Target, an HMA domain-containing protein from flowering plants (Mesangiospermae): MTVRMNIDCNGCYQRIRRALLNMQGLESHLIDRKQHRVSVCGEFVPQDVAIKLRKRTNRRVEILEIKEVDAGGGGDPPPEGGGGGQQP

Starting binder, an 87-residue minibinder: SMVEKLVSKIKELKKEVDELLEEIKDKEQYKEIKRDFKKYMKKIMRKVAKILKKKKPSKEDIKLLRKLKRVLKMNKIMLKEFLKLNQ

This is the structural model for those sequences.
């Protein structure tokens, strides 16, 4: 997931960074200060992460993109029932 | 052989992520990005090493390897986007 946030100082960067490090389900993050972008990777509900970011940083959060790699476990189990295995 | 395929791909992806991290310029503003990614990569590879020490990896170990592969693919995407926007 990538969001837009205003990141105009090191204090803002650190506050966002600390908020992300305290969230469960995040496996990695990248805070791009120059582009005002925050990217996160893991298993999460995007709206929950965005709400927590806004609450913990008091900054507007705009979701730009939600990406899944390998179609979210397109690790196609041969059984047809695997349709419920992974999820957008 | 599934475990071997997953670990081989994980090692390949780790190498690619490390190469992308080396492409990031050595500037003060990028130090924490590199530091945080190195920490994430270290955690991933520790988990892989623990699984490799087992004689018979469980079903949960295989699920973890698949998850770690996805995380590495996403790390690669995130770093490529960062380099594209900041070069």
């Amino acid at each position: 997931m990538t969001v837009r946030m205003n990141i105009d100082c090191n204090g803002c960067y650190q506050r966002i960074r600390r908020a992300l490090l305290n969230m469960q389900g995040l496996e990695s993050h990248l805070i791009d200060r120059k582009q005002h972008r925050v990217s996160v990777c893991g298993e999460f509900v995007p709206q929950d992460v965005a709400i927590k970011l806004r609450k913990r940083t008091n900054r507007r959060v705009e979701i730009l993109e939600i990406k899944e790699v390998d179609a979210g476990g397109g690790g196609d189990p041969p059984p047809e029932g695997g349709g419920g295995g992974q999820q957008p | 052989s599934m475990v071997e395929k997953l670990v081989s791909k994980i090692k390949e992806l780790k190498k690619e992520v490390d190469e992308l991290l080396e492409e990031i310029k050595d500037k003060e503003q990028y130090k924490e990005i590199k530091r945080d990614f190195k920490k994430y990569m270290k955690k991933i590879m520790r988990k892989v090493a623990k699984i490799l020490k087992k004689k018979k990896p469980s079903k949960e170990d295989i699920k973890l390897l698949r998850k770690l592969k996805r995380v590495l693919k996403m790390n690669k995407i995130m770093l490529k986007e960062f380099l594209k926007l900041n070069q």

The site centres on the target's strand residues E27 to D32, R37 and S39 to C41. Around them lie helical positions such as Y13, R17, R33 and K34, and loop positions including E43 and V69 to A71. The binder covers this surface with its second and third helices.

All structures and outcomes here come from computer prediction, and nothing has been measured. Each variant is compared with the baseline, meaning the best design up to that point.

Computationally, the binder carrying Y40→D binds less well than the baseline. The tyrosine, on helix 2, lies across the target's E27, S28 and H29 and hydrogen bonds to H29. Aspartate still hydrogen bonds to H29 but packs only against S28, and the binder's E81 loses its salt bridge to the target's R37. The ring's broad coverage probably matters, and an acid near E27 may also be unwelcome. Y40 stays.

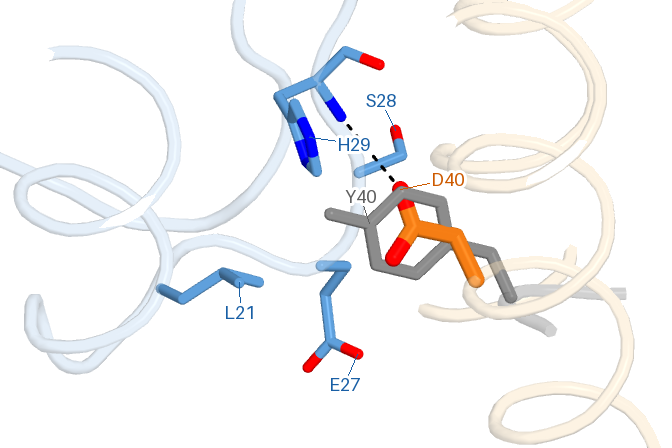
Y40→D beside the target's L21, E27, S28 and H29, with the old side chain gray, the new one orange and target residues blue. Only one of the repeated predictions is pictured each time, with dashes for its possible hydrogen bonds; a bond that most other predictions lack is treated as absent in the text.

Taken on its own, R70→P is predicted to disfavor binding. This helix 3 arginine forms a salt bridge with the target's E43, which proline trades for packing against the target's V69 and D70. The binder's K67 also lets go of the target's E27. Proline tends to distort helices, so both lost charge and backbone strain could contribute. The edit is dropped.

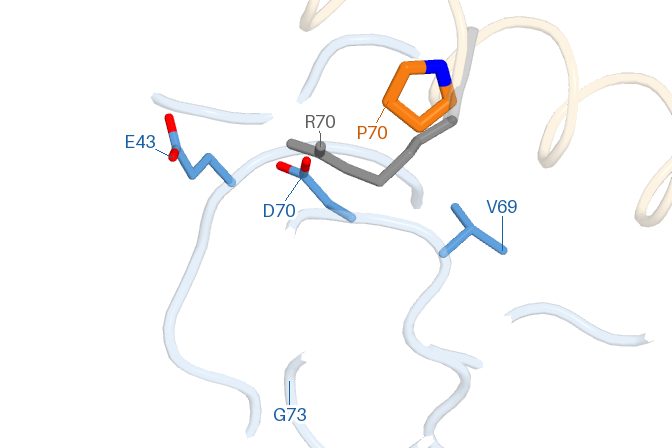
R70→P with the target's E43, V69, D70 and G73.

If I33→A were made, predicted binding would be about the same. The isoleucine on helix 2 only grazes the target's Y13, L30 and I31, and so does alanine. There seems to be little contact here to lose, and the baseline stands.

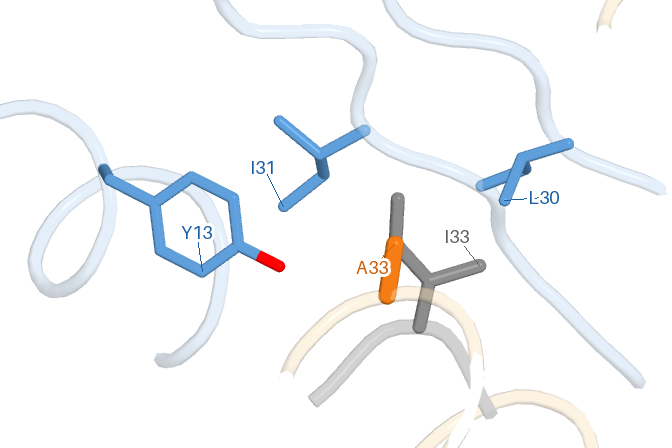
I33→A near the target's Y13, L30 and I31.

For I33→L, the predicted binding call is also unchanged. Leucine does settle against the target's L30, as does the binder's L79, while the binder's D36 loses its hydrogen bond to the target's H29, just as it does with alanine. Position 33 appears tolerant of small or large nonpolar side chains, and isoleucine remains.

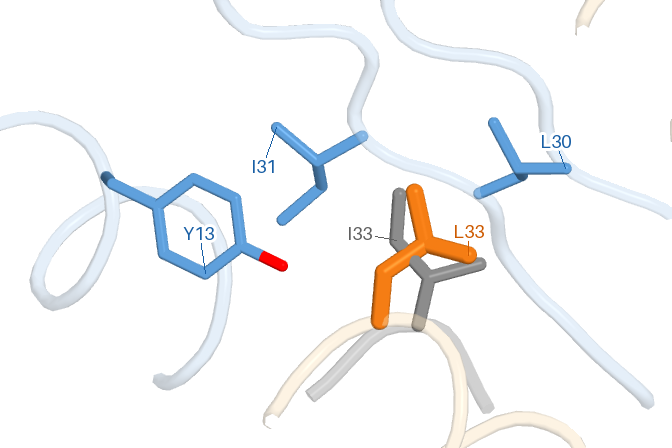
I33→L near the target's Y13, L30 and I31.

When K69→I is applied, binding is expected to strengthen. The lysine on helix 3 has no lasting contact with the target, whereas isoleucine packs against the target's A71. The binder's R66 and R70 now reach A71 too, and R70 picks up the target's V69, although the binder's M78 slips off H29 and L30. A nonpolar side chain plausibly helps this loop settle against the helix. K69→I joins the baseline.

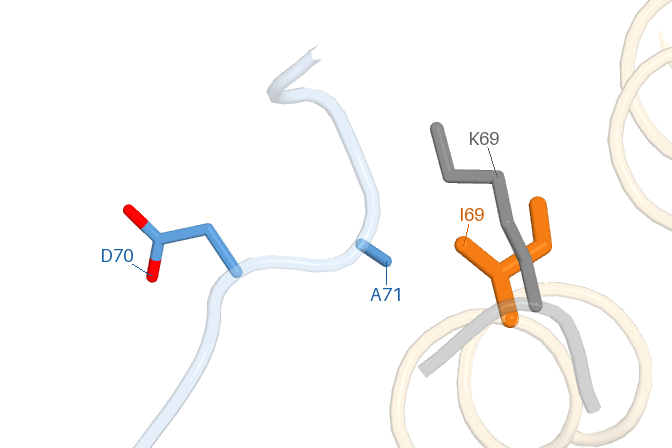
K69→I beside the target's D70 and A71.

What R70→V does to modelled binding is reduce it. In the new baseline, the arginine both pairs with the target's E43 and packs along its V69, D70 and A71. Valine keeps that packing but cannot form the salt bridge, which points to the charge as the valuable part, though valine is also a poor helix former. R70 is kept.

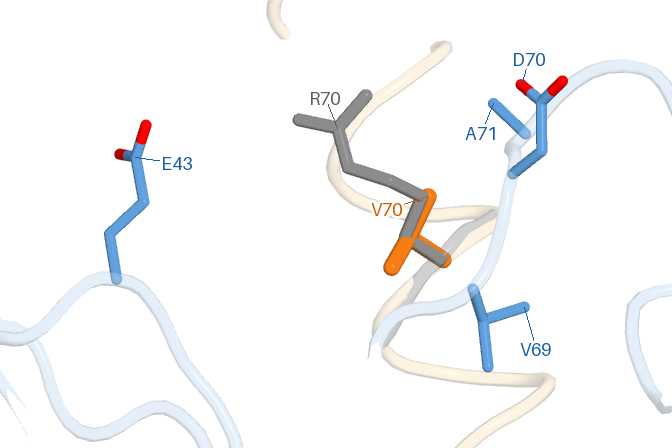
R70→V with the target's E43, V69, D70 and A71.

In the model, the binder carrying I44→M binds comparably to the baseline. Neither side chain at this helix 2 position holds a contact with the target. Others shift: the binder's Y40 moves its hydrogen bond from the target's H29 to E27, its K47 loses a salt bridge to E27, and its M78 regains H29 and L30. These changes may offset one another, and the edit is not carried forward.

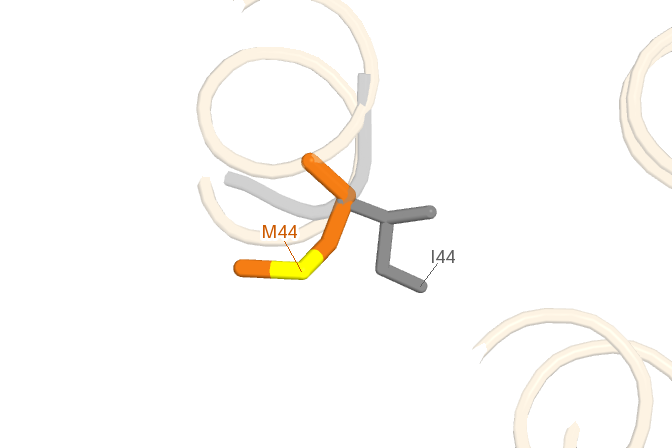
I44→M, with no target residue close enough to be drawn.

By itself, N75→E appears to favor binding in the prediction. The asparagine on helix 3 hydrogen bonds to the target's S28, and the longer glutamate keeps that bond while also packing against the serine. Farther away, the binder's D26 and E32 gain salt bridges to the target's K34 and R33, respectively, and its Q29 packs on K34. Packing on the target's C41 thins, and E32 loses a hydrogen bond to the target's Q14. The gain may therefore reflect a small reseating of the whole binder as well as the local fit. N75→E enters the baseline alongside K69→I.

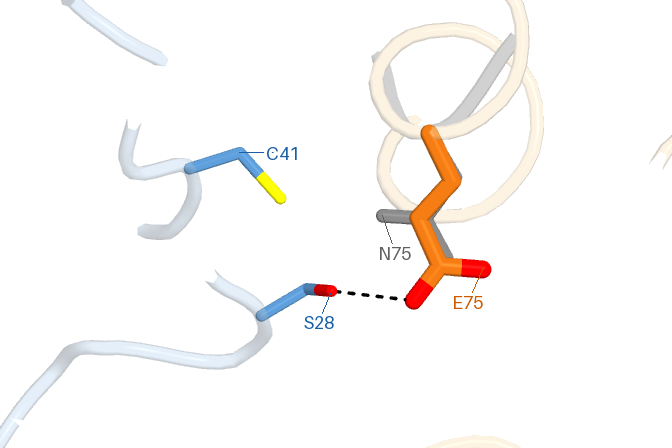
N75→E beside the target's S28 and C41.

With K73→L in place, computed binding would probably be unaffected. The helix 3 lysine packs on the target's V69 and hydrogen bonds to the backbone of its D70, while leucine only brushes both. Those contacts seem dispensable, but leucine offers no advantage, so K73 stays.

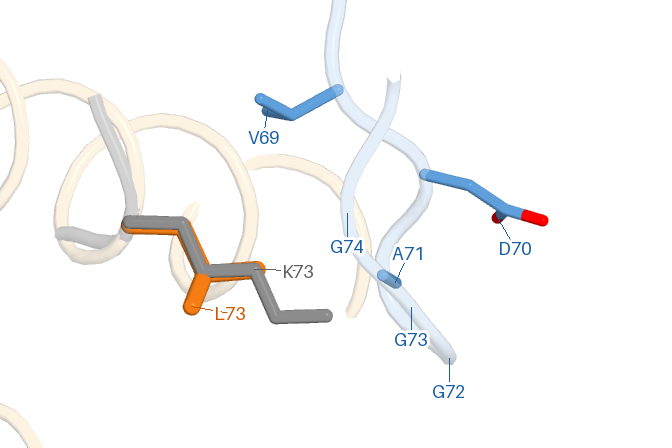
K73→L along the target's V69, D70, A71 and G72 to G74.

The call on D36→G is weaker predicted binding. From helix 2, the aspartate forms a salt bridge with the target's R17, hydrogen bonds to its H29 and packs against both. Glycine loses all of this and may loosen the helix too. Since the position 33 variants shed the H29 bond at no clear cost, the R17 pairing or helix stability is the likelier explanation. D36 is retained.

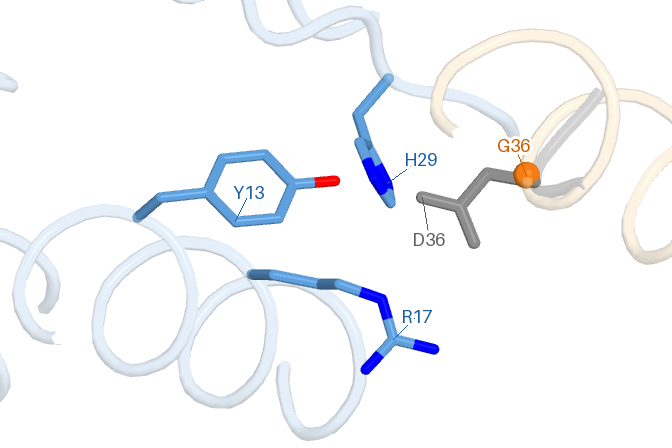
D36→G with the target's Y13, R17 and H29.

Once E75→M is applied, predicted binding weakens sharply. Methionine still packs against the target's S28 but gives up the hydrogen bond, and the contacts with the target's R33 and K34 that arrived with glutamate disappear. Asparagine and glutamate both bond to the serine hydroxyl or its backbone, so this position seems to need a polar partner for S28, with bulk alone a poor substitute. The baseline keeps E75.

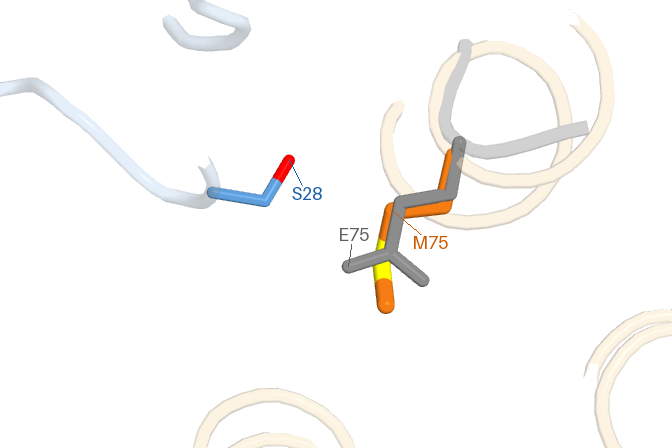
E75→M beside the target's S28.

The computed effect of R35→M is to reduce binding. This helix 2 arginine sits close to the target's R17, a like charge that might look worth removing. However, it also packs against R17 and hydrogen bonds to the target's Y13. Methionine loses the bond and hardly reaches R17, and the binder's contacts with R33 and K34 fall away again. The arginine's interactions apparently outweigh any repulsion, so it stays.

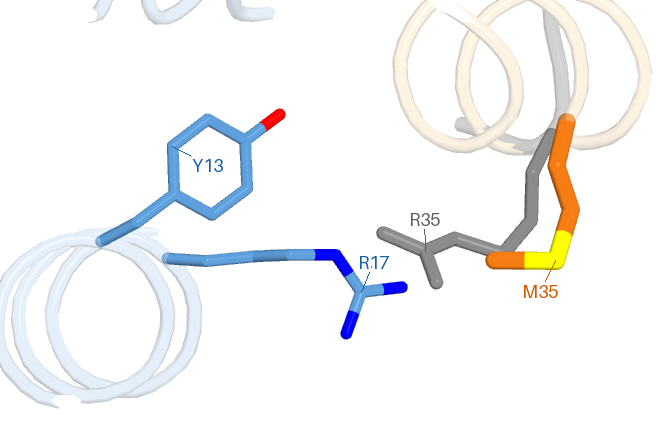
R35→M with the target's Y13 and R17.

Computationally, the binder with Q29→R binds less favorably than the baseline. Glutamine, early in helix 2, packs against the target's K34. Arginine puts a positive charge beside that lysine instead, and the salt bridges from the binder's D26 and E32 to K34 and R33 are lost. Repulsion from this basic patch is a reasonable reading, and the edit is discarded.

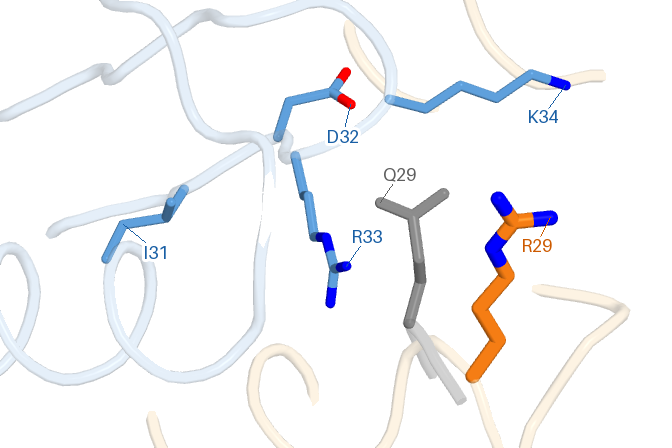
Q29→R near the target's I31, D32, R33 and K34.

Taken alone, M78→K is predicted to work against binding. The helix 3 methionine rests on the target's L30, S39 and V40, in the middle of the strand surface, and lysine keeps only S39. Losing nonpolar packing while bringing a charge into a sheltered spot would account for the drop. M78 remains.

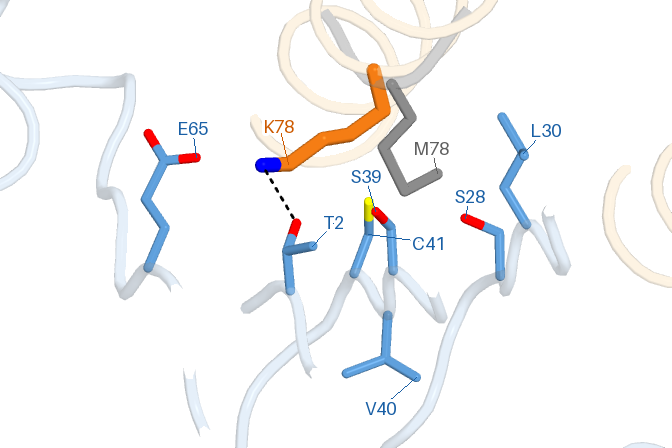
M78→K among the target's T2, S28, L30, S39, V40, C41 and E65.

If R70→M were made, modelled binding would probably suffer. Methionine is long and comfortable in a helix, and it still packs on the target's V69 and A71. Yet the E43 salt bridge is gone, and the binder's R66, I69 and K73 lose contacts with the target's loop. Proline, valine and methionine all give up that bridge and all fare worse, which strengthens the case for the charge. R70 stays.

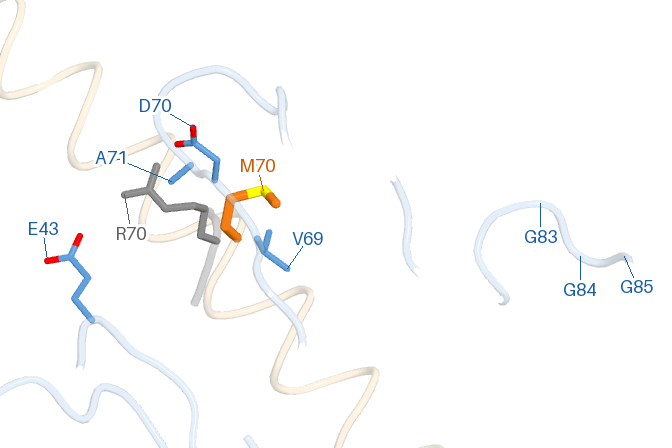
R70→M with the target's E43, V69, D70, A71 and G83 to G85.

For K47→R, the prediction is no real change in binding. Either side chain reaches from helix 2 to form a salt bridge with the target's E27, so the two look interchangeable. The baseline keeps lysine.

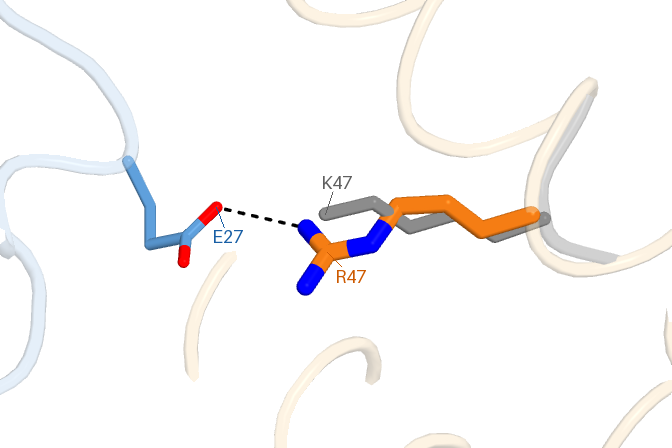
K47→R beside the target's E27.

When E32→Q is applied, binding is expected to hold steady. Glutamine preserves this helix 2 residue's packing on the target's Y13 but loses its salt bridge to R33, and the binder's Q29 leaves K34. That bridge thus seems unnecessary by itself, even though it vanishes in several weaker variants. The edit is not adopted.

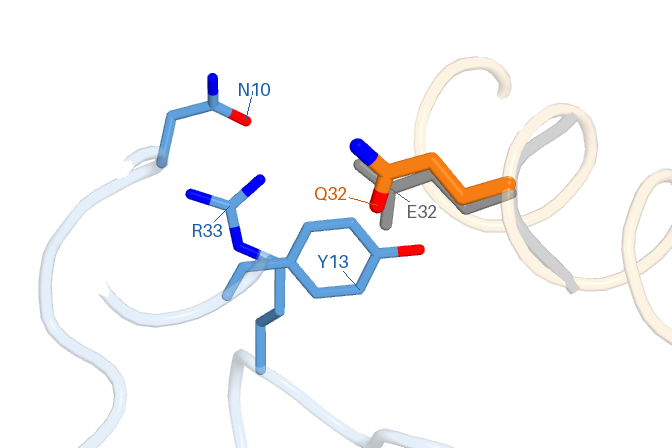
E32→Q near the target's N10, Y13 and R33.

The best design overall carries K69→I/N75→E and is predicted to bind far better than the start, with a confidently modelled interface.

Final binder: SMVEKLVSKIKELKKEVDELLEEIKDKEQYKEIKRDFKKYMKKIMRKVAKILKKKKPSKEDIKLLRKLIRVLKMEKIMLKEFLKLNQ

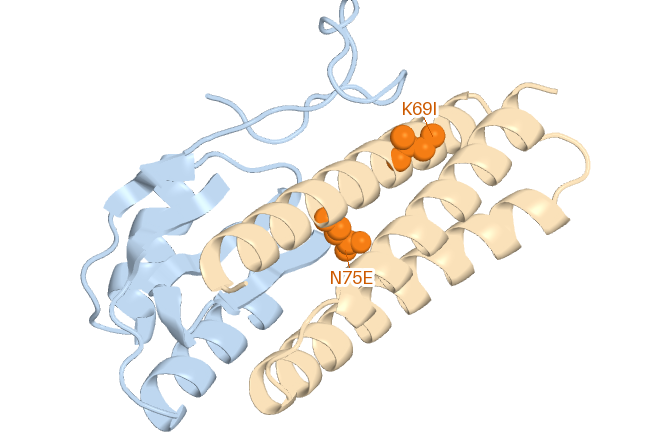
The whole final complex, with the target pale blue, the binder pale orange and the side chains that differ from the start as orange spheres.

For this target, the predictions favor a binder that covers the strands with large side chains while satisfying the polar groups on and around them. In the centre, that means an aromatic ring at binder position 40 over the target's E27 to H29, a nonpolar residue such as methionine at 78 over L30, and a hydrogen-bonding side chain at 75 for S28, with glutamate the best of those tried. On one flank, they favor isoleucine at 69 against the target's A71 and arginine at 70 paired with E43. On the other, they favor aspartate at 36 facing the target's R17 and H29, and arginine at 35 reaching Y13.

Binder positions 32, 33, 44, 47 and 73 tolerate the substitutions tried, while the contacts of M74 and F82 remain untested. The predictions argue against a positive charge at 29 or 78, against shrinking 36 or 40, and against nonpolar replacements at 35, 70 and especially 75.